Side-chain requirements of a nanobody designed against ParB

The target is the chromosome partitioning protein ParB from Paenibacillaceae, possibly a single domain of it. The site spans helices, strands and loops, combining hydrophobic side chains with charged residues and accessible backbone.

Target sequence: MSVFTLKSAMEFASNDDIETWIHLVLNGEGDNVGLSKGLKNKKRYWIGPIEIETRCLDRVVGPESHMEYIEDEEWWNHNINQICKRLEDGWDMPPLIAENRNGTLSVRDGNHRLGALQKLNKEKCHIIIWDDGGVENILKF

Starting nanobody: QLQLVESGGGLVQAGGSMRLSCAASRNVVIYAAGWHRQAPGKQRELVAKILGDYTNYADSVKGRFTISRDNTKNTVYLQMNSLKVEDTAVYYCAALIPRTSGVYWGQGTQVTVSS

In silico complex, binder last:
């Protein structure tokens, strides 16, 4: 089995080692070397994987004009459809990776996967969250 | 305006159980919530919190209290079992709602545990 799975993420997290899994995946099958390098420039504080409602997550990539990173609609739809087919085939989809931005969960890795979840109307998904100020900032009340 | 309304408090004998509810006034997703309590003359303290399916409890209530949420009802719950006189307090809920920047607080509900 690929390490790019929820099961693998859970196993690393159970050994208090989710950060190793994150970089292994981002430099491998997750193919987000830029995020991996950026995350290593200082200490980050992580929580997850946790299951949460998909509608709580902020997608930042897509064809919509308000997106932080605007993608071509044809390219976007092609990627979303491929992910939808993989999900329908029983893919144990790994958790998305989000940054806590003042109580907003901004997805920094997995925006195409979030798009597919939205298209398929999946109510819940798993995420890993980081915050620079500590785990309490994620749960600050 | 969105409001959180606590209910379910009252008088209970030591050893008893009680369930508090905290309902949002609109159909919203409460993805993160907490219960705080304040006894007379004491500082307010967090007793339970929930984020998605992750929960955490104060040592004083661990094993006796359970936080949960039901987003079909826009409601957060605190199930309190094996109640002690020292659990007597006003209980406040707090919640985070998607795409808002603030913490919403309820008005509080009194729980009184008698010996």
């Amino acid at each position: 089995m690929s390490v790019f799975t929820l099961k693998s993420a859970m196993e690393f997290a159970s050994n208090d080692d989710i950060e190793t899994w994150i970089h292994l995946v981002l430099n491998g099958e997750g193919d987000n070397v830029g995020l991996s390098k950026g995350l290593k420039n200082k200490k980050r504080y992580w929580i997850g994987p946790i299951e949460i409602e998909t509608r709580c997550l902020d997608r930042v990539v897509g064809p919509e004009s308000h997106m932080e990173y605007i993608e071509d609609e044809e390219w976007w739809n092609h990627n979303i459809n491929q992910i939808c087919k993989r999900l329908e085939d029983g893919w144990d989809m790994p958790p998305l990776i989000a940054e806590n931005r003042n109580g907003t969960l901004s997805v920094r890795d997995g925006n195409h996967r979030l798009g597919a979840l939205q298209k398929l109307n999946k109510e819940k998904c798993h995420i890993i969250i980081w915050d620079d100020g500590g785990v309490e900032n994620i749960l600050k009340f | 305006q969105l409001q959180l309304v606590e209910s379910g408090g009252g008088l209970v004998q030591a050893g008893g159980s009680m369930r508090l509810s905290c309902a949002a006034s609109r159909n919203v997703v409460i993805y993160a919530a907490g219960w705080h309590r304040q006894a007379p003359g004491k500082q307010r303290e967090l007793v339970a919190k929930i984020l998605g399916d992750y929960t955490n409890y104060a040592d004083s209530v661990k094993g006796r209290f359970t936080i949960s949420r039901d987003n079909t009802k826009n409601t957060v719950y605190l199930q309190m079992n094996s109640l002690k006189v020292e659990d007597t307090a006003v209980y406040y809920c707090a919640a985070l709602i998607p795409r808002t920047s603030g913490v919403y607080w309820g008005q509080g509900t009194q729980v009184t545990v008698s010996s």

All structures and changes in binding described here are computed, not measured. Residues are numbered sequentially along each chain, not by an antibody scheme. Each variant is made from, and compared with, the best binder so far, termed the parent sequence.

Thr100→Gly alters a CDR3 residue that has no lasting contact with the target. The variant's predicted affinity increases, and it becomes the parent sequence. Glycine makes no persistent contact either, so the gain may be indirect, perhaps reflecting greater freedom in the loop.

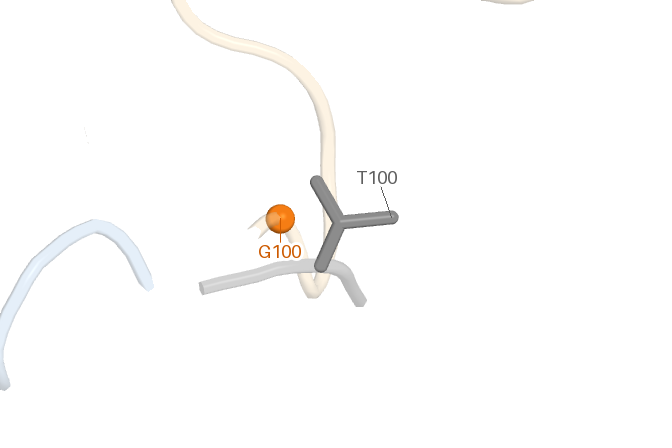
Thr100→Gly is shown with the old side chain in gray and the new residue in orange; target residues, blue elsewhere, are too distant to appear. Only one of the repeated predictions is pictured each time, with dashes for its possible hydrogen bonds; the text goes by what most predictions agree on, which may be fewer bonds.

Asp53→Lys reverses a charge in CDR2, where the aspartate lies against target Glu51 and, despite their like charges, hydrogen-bonds to its backbone through both side chain and main chain. Predicted affinity declines sharply. No reliable pose emerges, suggesting that the side-chain hydrogen bond matters more than charge complementarity.

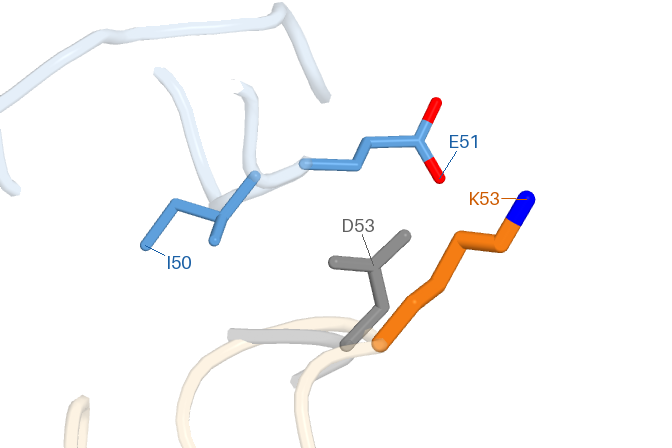
Asp53→Lys is overlaid on the parent pose beside target Ile50 and Glu51.

Asp53→Leu offers target Glu51 an uncharged neighbour instead. With this substitution, the modelled complex is much weaker. The binder again cannot be placed with confidence; removing the repulsion apparently does not compensate for losing a hydrogen-bond acceptor.

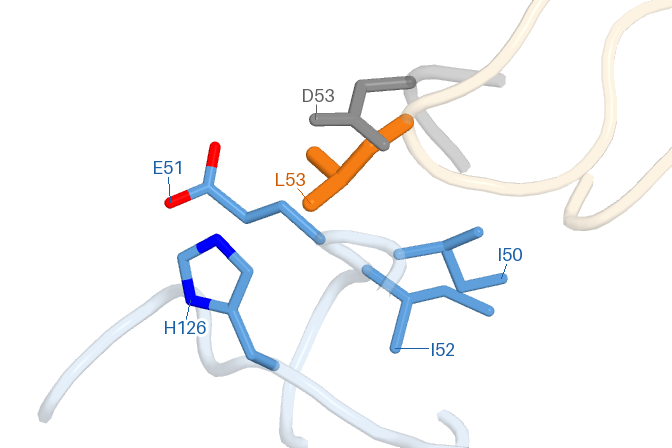
Asp53→Leu is overlaid on the parent pose near target Ile50, Glu51, Ile52 and His126.

Val29→Ile + Ile30→Phe + Tyr31→Met remodels CDR1. Val29 touches target Glu53 and Arg55, Ile30 has no regular partner, and Tyr31 rests on target Ile52, Cys56 and Leu105 while hydrogen-bonding to the Gly103 backbone. With these included, the binder is expected to track the parent sequence closely, and they are not retained. Ile29 keeps valine's partners, Phe30 stays unengaged, and Met31 holds only target Cys56. A new contact between binder Asp53 and target Ile50 may help offset the losses.

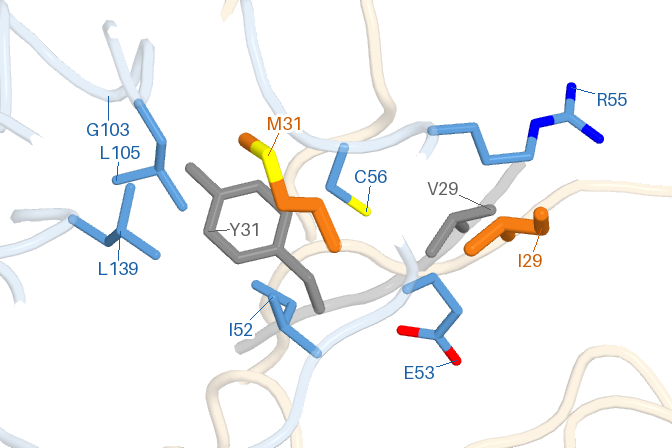
Tyr31→Met and Val29→Ile appear with target Ile52, Glu53, Arg55, Cys56 and Leu105.

Tyr31→Leu + Ala32→Met + Leu51→Phe replaces the same tyrosine, an alanine grazing target Phe141, and a CDR2 leucine seated on target Ile50, Ile129 and Leu139. Computed affinity for the target decreases. Met32 and Phe51 reach target Ile138, but Leu31 lacks the hydrogen bond, and binder Tyr54 leaves target Ile47 and Ile50. The added bulk may displace neighbouring contacts, although no single substitution can be blamed.

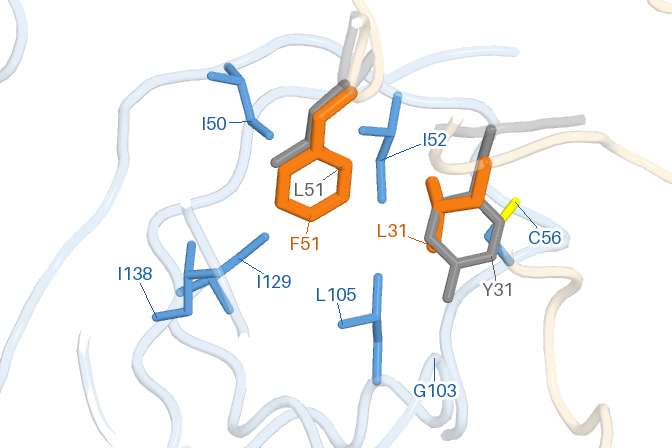
Leu51→Phe and Tyr31→Leu appear with target Ile50, Cys56, Leu105, Ile129 and Ile138.

Ala32→Phe enlarges only the alanine bordering target Phe141. Predicted affinity holds steady, and the parent sequence is kept. Phe32 meets target Val135 in a shifted pose, where binder His36 bonds to the target Ile138 backbone and binder Leu46 touches target Leu139. Binder Val29 and Tyr54 lose contacts, so gains and losses plausibly cancel.

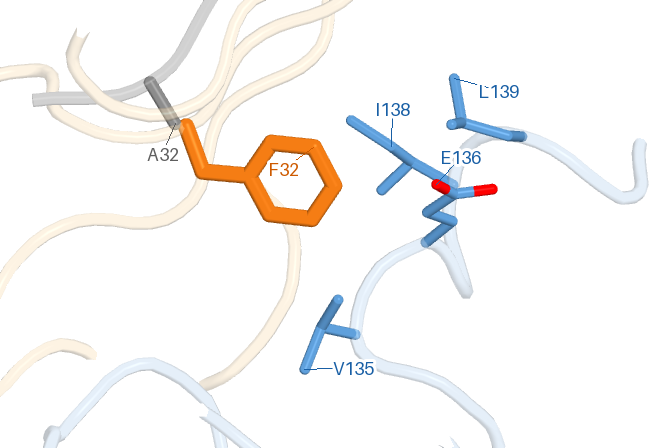
Ala32→Phe is shown among target Val135, Glu136, Ile138 and Leu139.

Val29→Asn + Tyr31→Gly + Ile97→His changes the CDR1 residues lying along target Ile52, Glu53, Arg55 and Cys56, plus an unengaged CDR3 residue. When these are introduced, the modelled complex is weaker. Asn29 retains only target Arg55, Gly31 merely brushes target Glu53 and Cys56, and His97 finds no partner. Lost CDR1 packing probably outweighs gains elsewhere, including a salt bridge from binder Arg99 to target Asp58.

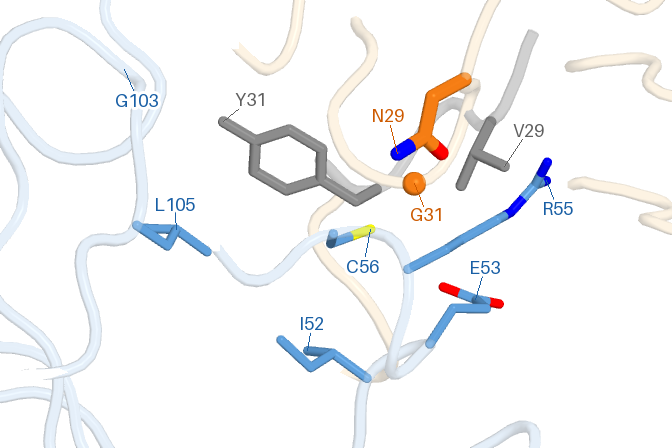
Tyr31→Gly and Val29→Asn appear with target Ile52, Glu53, Arg55, Cys56 and Leu105.

Asp53→Gly removes the side chain that bonds to the backbone of target Glu51. A binder carrying it is predicted to fall far short of the parent sequence. Gly53 scarcely reaches that glutamate, and the hydrogen bonds disappear. Since glycine adds no bulk, crowding alone is unlikely to explain this position's sensitivity.

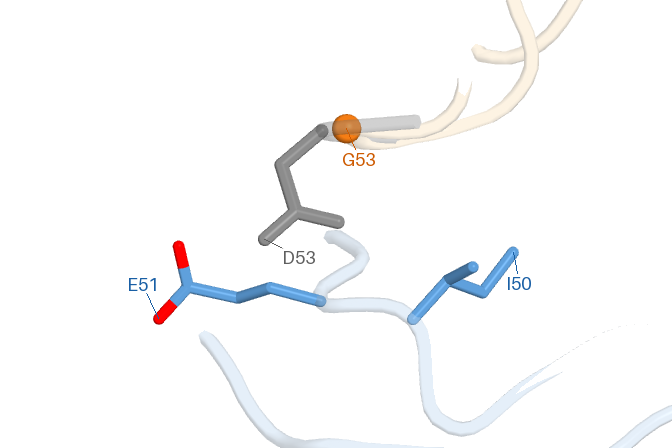
Asp53→Gly is shown beside target Ile50 and Glu51.

Val29→Ile + Asn56→Ile + Leu96→Ser alters the valine on target Glu53 and Arg55, together with CDR2 and CDR3 residues that lack stable contacts in the parent sequence. Predicted affinity increases greatly, and all three are carried forward. Ile29 touches target Arg55, Ile56 settles against target Leu139, and Ser96 skims target Phe141. Binder Tyr31 switches its hydrogen bond from target Gly103 to the Ile138 backbone, binder Arg99 gains one to the target Leu57 backbone, and binder Arg69 loses its salt bridge with target Glu53. Fuller burial of target Leu139 is a plausible cause, but the individual contributions are unresolved.

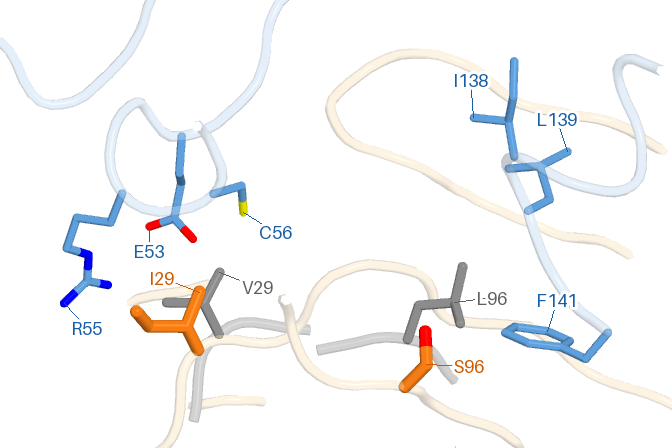
Val29→Ile and Leu96→Ser appear with target Glu53, Arg55, Leu139 and Phe141.

Leu51→Ile reshapes a side chain now resting on target Ile50, Ile52 and Leu139. For this variant, computed affinity declines. Ile51 exchanges target Ile52 for Ile138, while binder Tyr31 loses target Leu105 and its bond to Ile138. As hydrophobicity hardly changes, leucine's shape seems to matter.

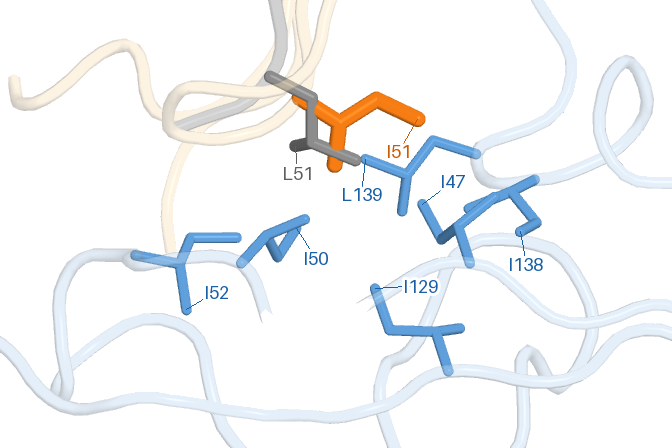
Leu51→Ile is shown among target Ile50, Ile52, Ile138 and Leu139.

Ile29→Val + Leu51→Asn + Tyr54→Phe shortens the residue on target Arg55, makes that same leucine polar, and removes the hydroxyl from a ring contacting target Ile47, Ile50 and Leu139. The predicted complex is far weaker. With no dependable pose, the new contacts are unknown, though burying asparagine among hydrophobic residues is a likely penalty.

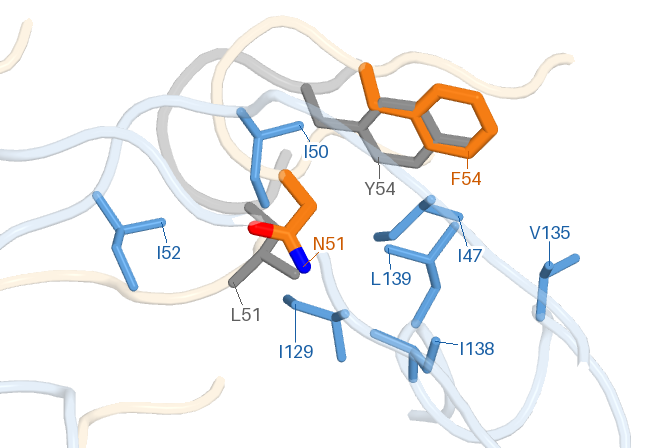
Leu51→Asn and Tyr54→Phe appear with target Ile47, Ile50, Ile52 and Leu139.

Ala33→Val enlarges a CDR1 residue in glancing contact with target Phe141. With valine present, the binder is expected to underperform the parent sequence by a wide margin. No convincing binding mode is found, perhaps because a branched side chain crowds the interface or the nanobody's own fold.

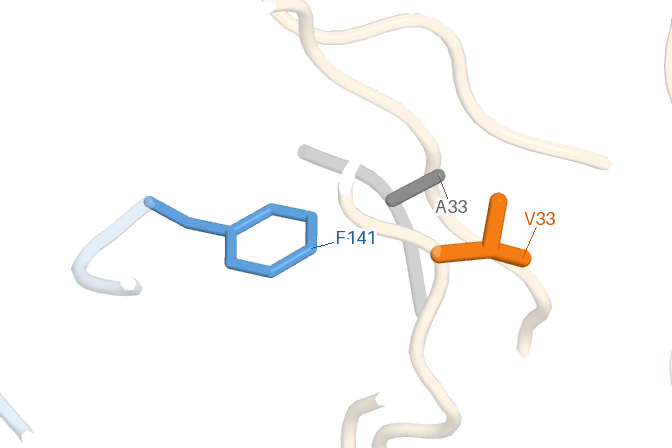
Ala33→Val is shown beside target Phe141.

Asp53→Arg puts a long, positive side chain where aspartate touches target Ile50 and bonds to target Glu51. Modelled affinity decreases steeply. Arg53 only grazes the glutamate, forming no salt bridge, and binder Tyr54 loses target Ile50. This again points to the short aspartate's fit against the target backbone.

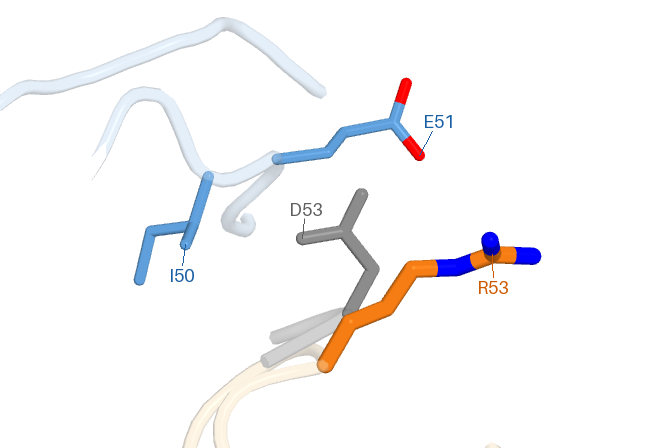
Asp53→Arg is shown beside target Ile50 and Glu51.

Tyr31→Glu + Arg99→Gln + Val103→Ser spans CDR1 and CDR3. Tyr31 engages target Leu105 and Ile138, and Val103 touches target Phe141. Arg99 pairs with target Asp58 and bonds to the target backbone at Arg55, Leu57 and Gly103. Predicted affinity declines. Glu31 touches target Cys56 and forms a salt bridge with target Lys140, and Ser103 keeps valine's partner, but Gln99 disengages. The new ion pair probably cannot replace the arginine's network.

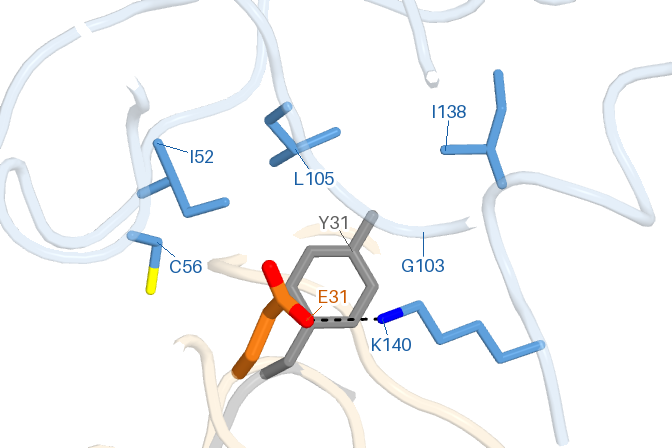
Tyr31→Glu appears with target Cys56, Leu105, Ile138 and Lys140.

Tyr31→Ile changes only the tyrosine that lies on target Leu105 and bonds to the Ile138 backbone. When it is introduced, the computed complex is weaker. Ile31 contacts target Cys56 and Leu105 but has no hydroxyl to donate a hydrogen bond. Binder Pro98 leaves target Cys56, and binder Arg99 loses its bonds to target Arg55 and Leu57, suggesting that the tyrosine also helps position CDR3.

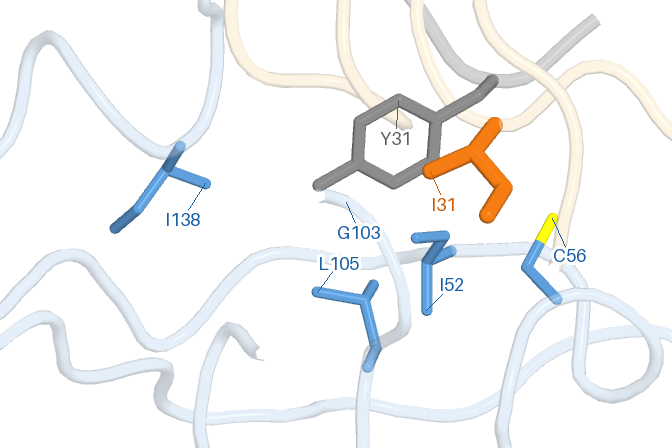
Tyr31→Ile appears with target Ile52, Cys56, Leu105 and Ile138.

The best design overall carries Val29→Ile + Asn56→Ile + Leu96→Ser + Thr100→Gly. It is predicted to bind far better than the starting nanobody, through a confidently modelled interface.

Final sequence: QLQLVESGGGLVQAGGSMRLSCAASRNVIIYAAGWHRQAPGKQRELVAKILGDYTIYADSVKGRFTISRDNTKNTVYLQMNSLKVEDTAVYYCAASIPRGSGVYWGQGTQVTVSS

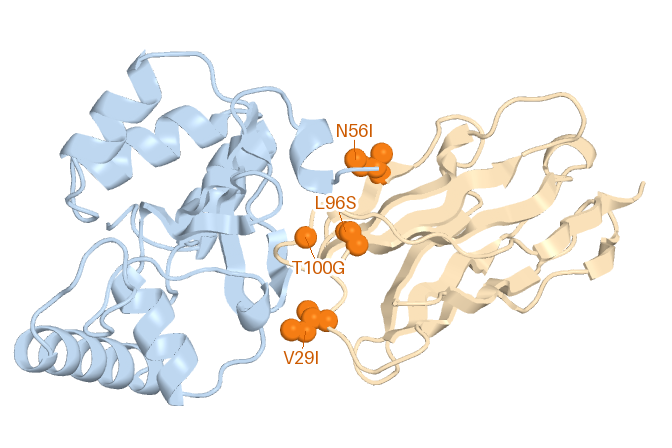
The final complex shows the target in pale blue and the binder in pale orange, with substituted side chains as orange spheres.

The predictions favor a binder that covers the target's hydrophobic surface and hydrogen-bonds to the nearby backbone. In CDR2, this means aspartate at 53 against target Glu51, and leucine at 51, accompanied by Tyr54 and Ile56, around target Ile50 and Leu139. Binder Tyr31 supplies both packing and a hydrogen bond, although methionine is tolerated in one combination, and binder Arg99 suits target Asp58 and its neighbouring backbone. Small residues are favored at binder positions 33 and 100, while Ile29, Ile56 and Ser96 are supported only as a set. The predictions argue against replacing binder Asp53 to relieve its apparent charge clash, reshaping binder Leu51 or making it polar, and enlarging binder Ala33.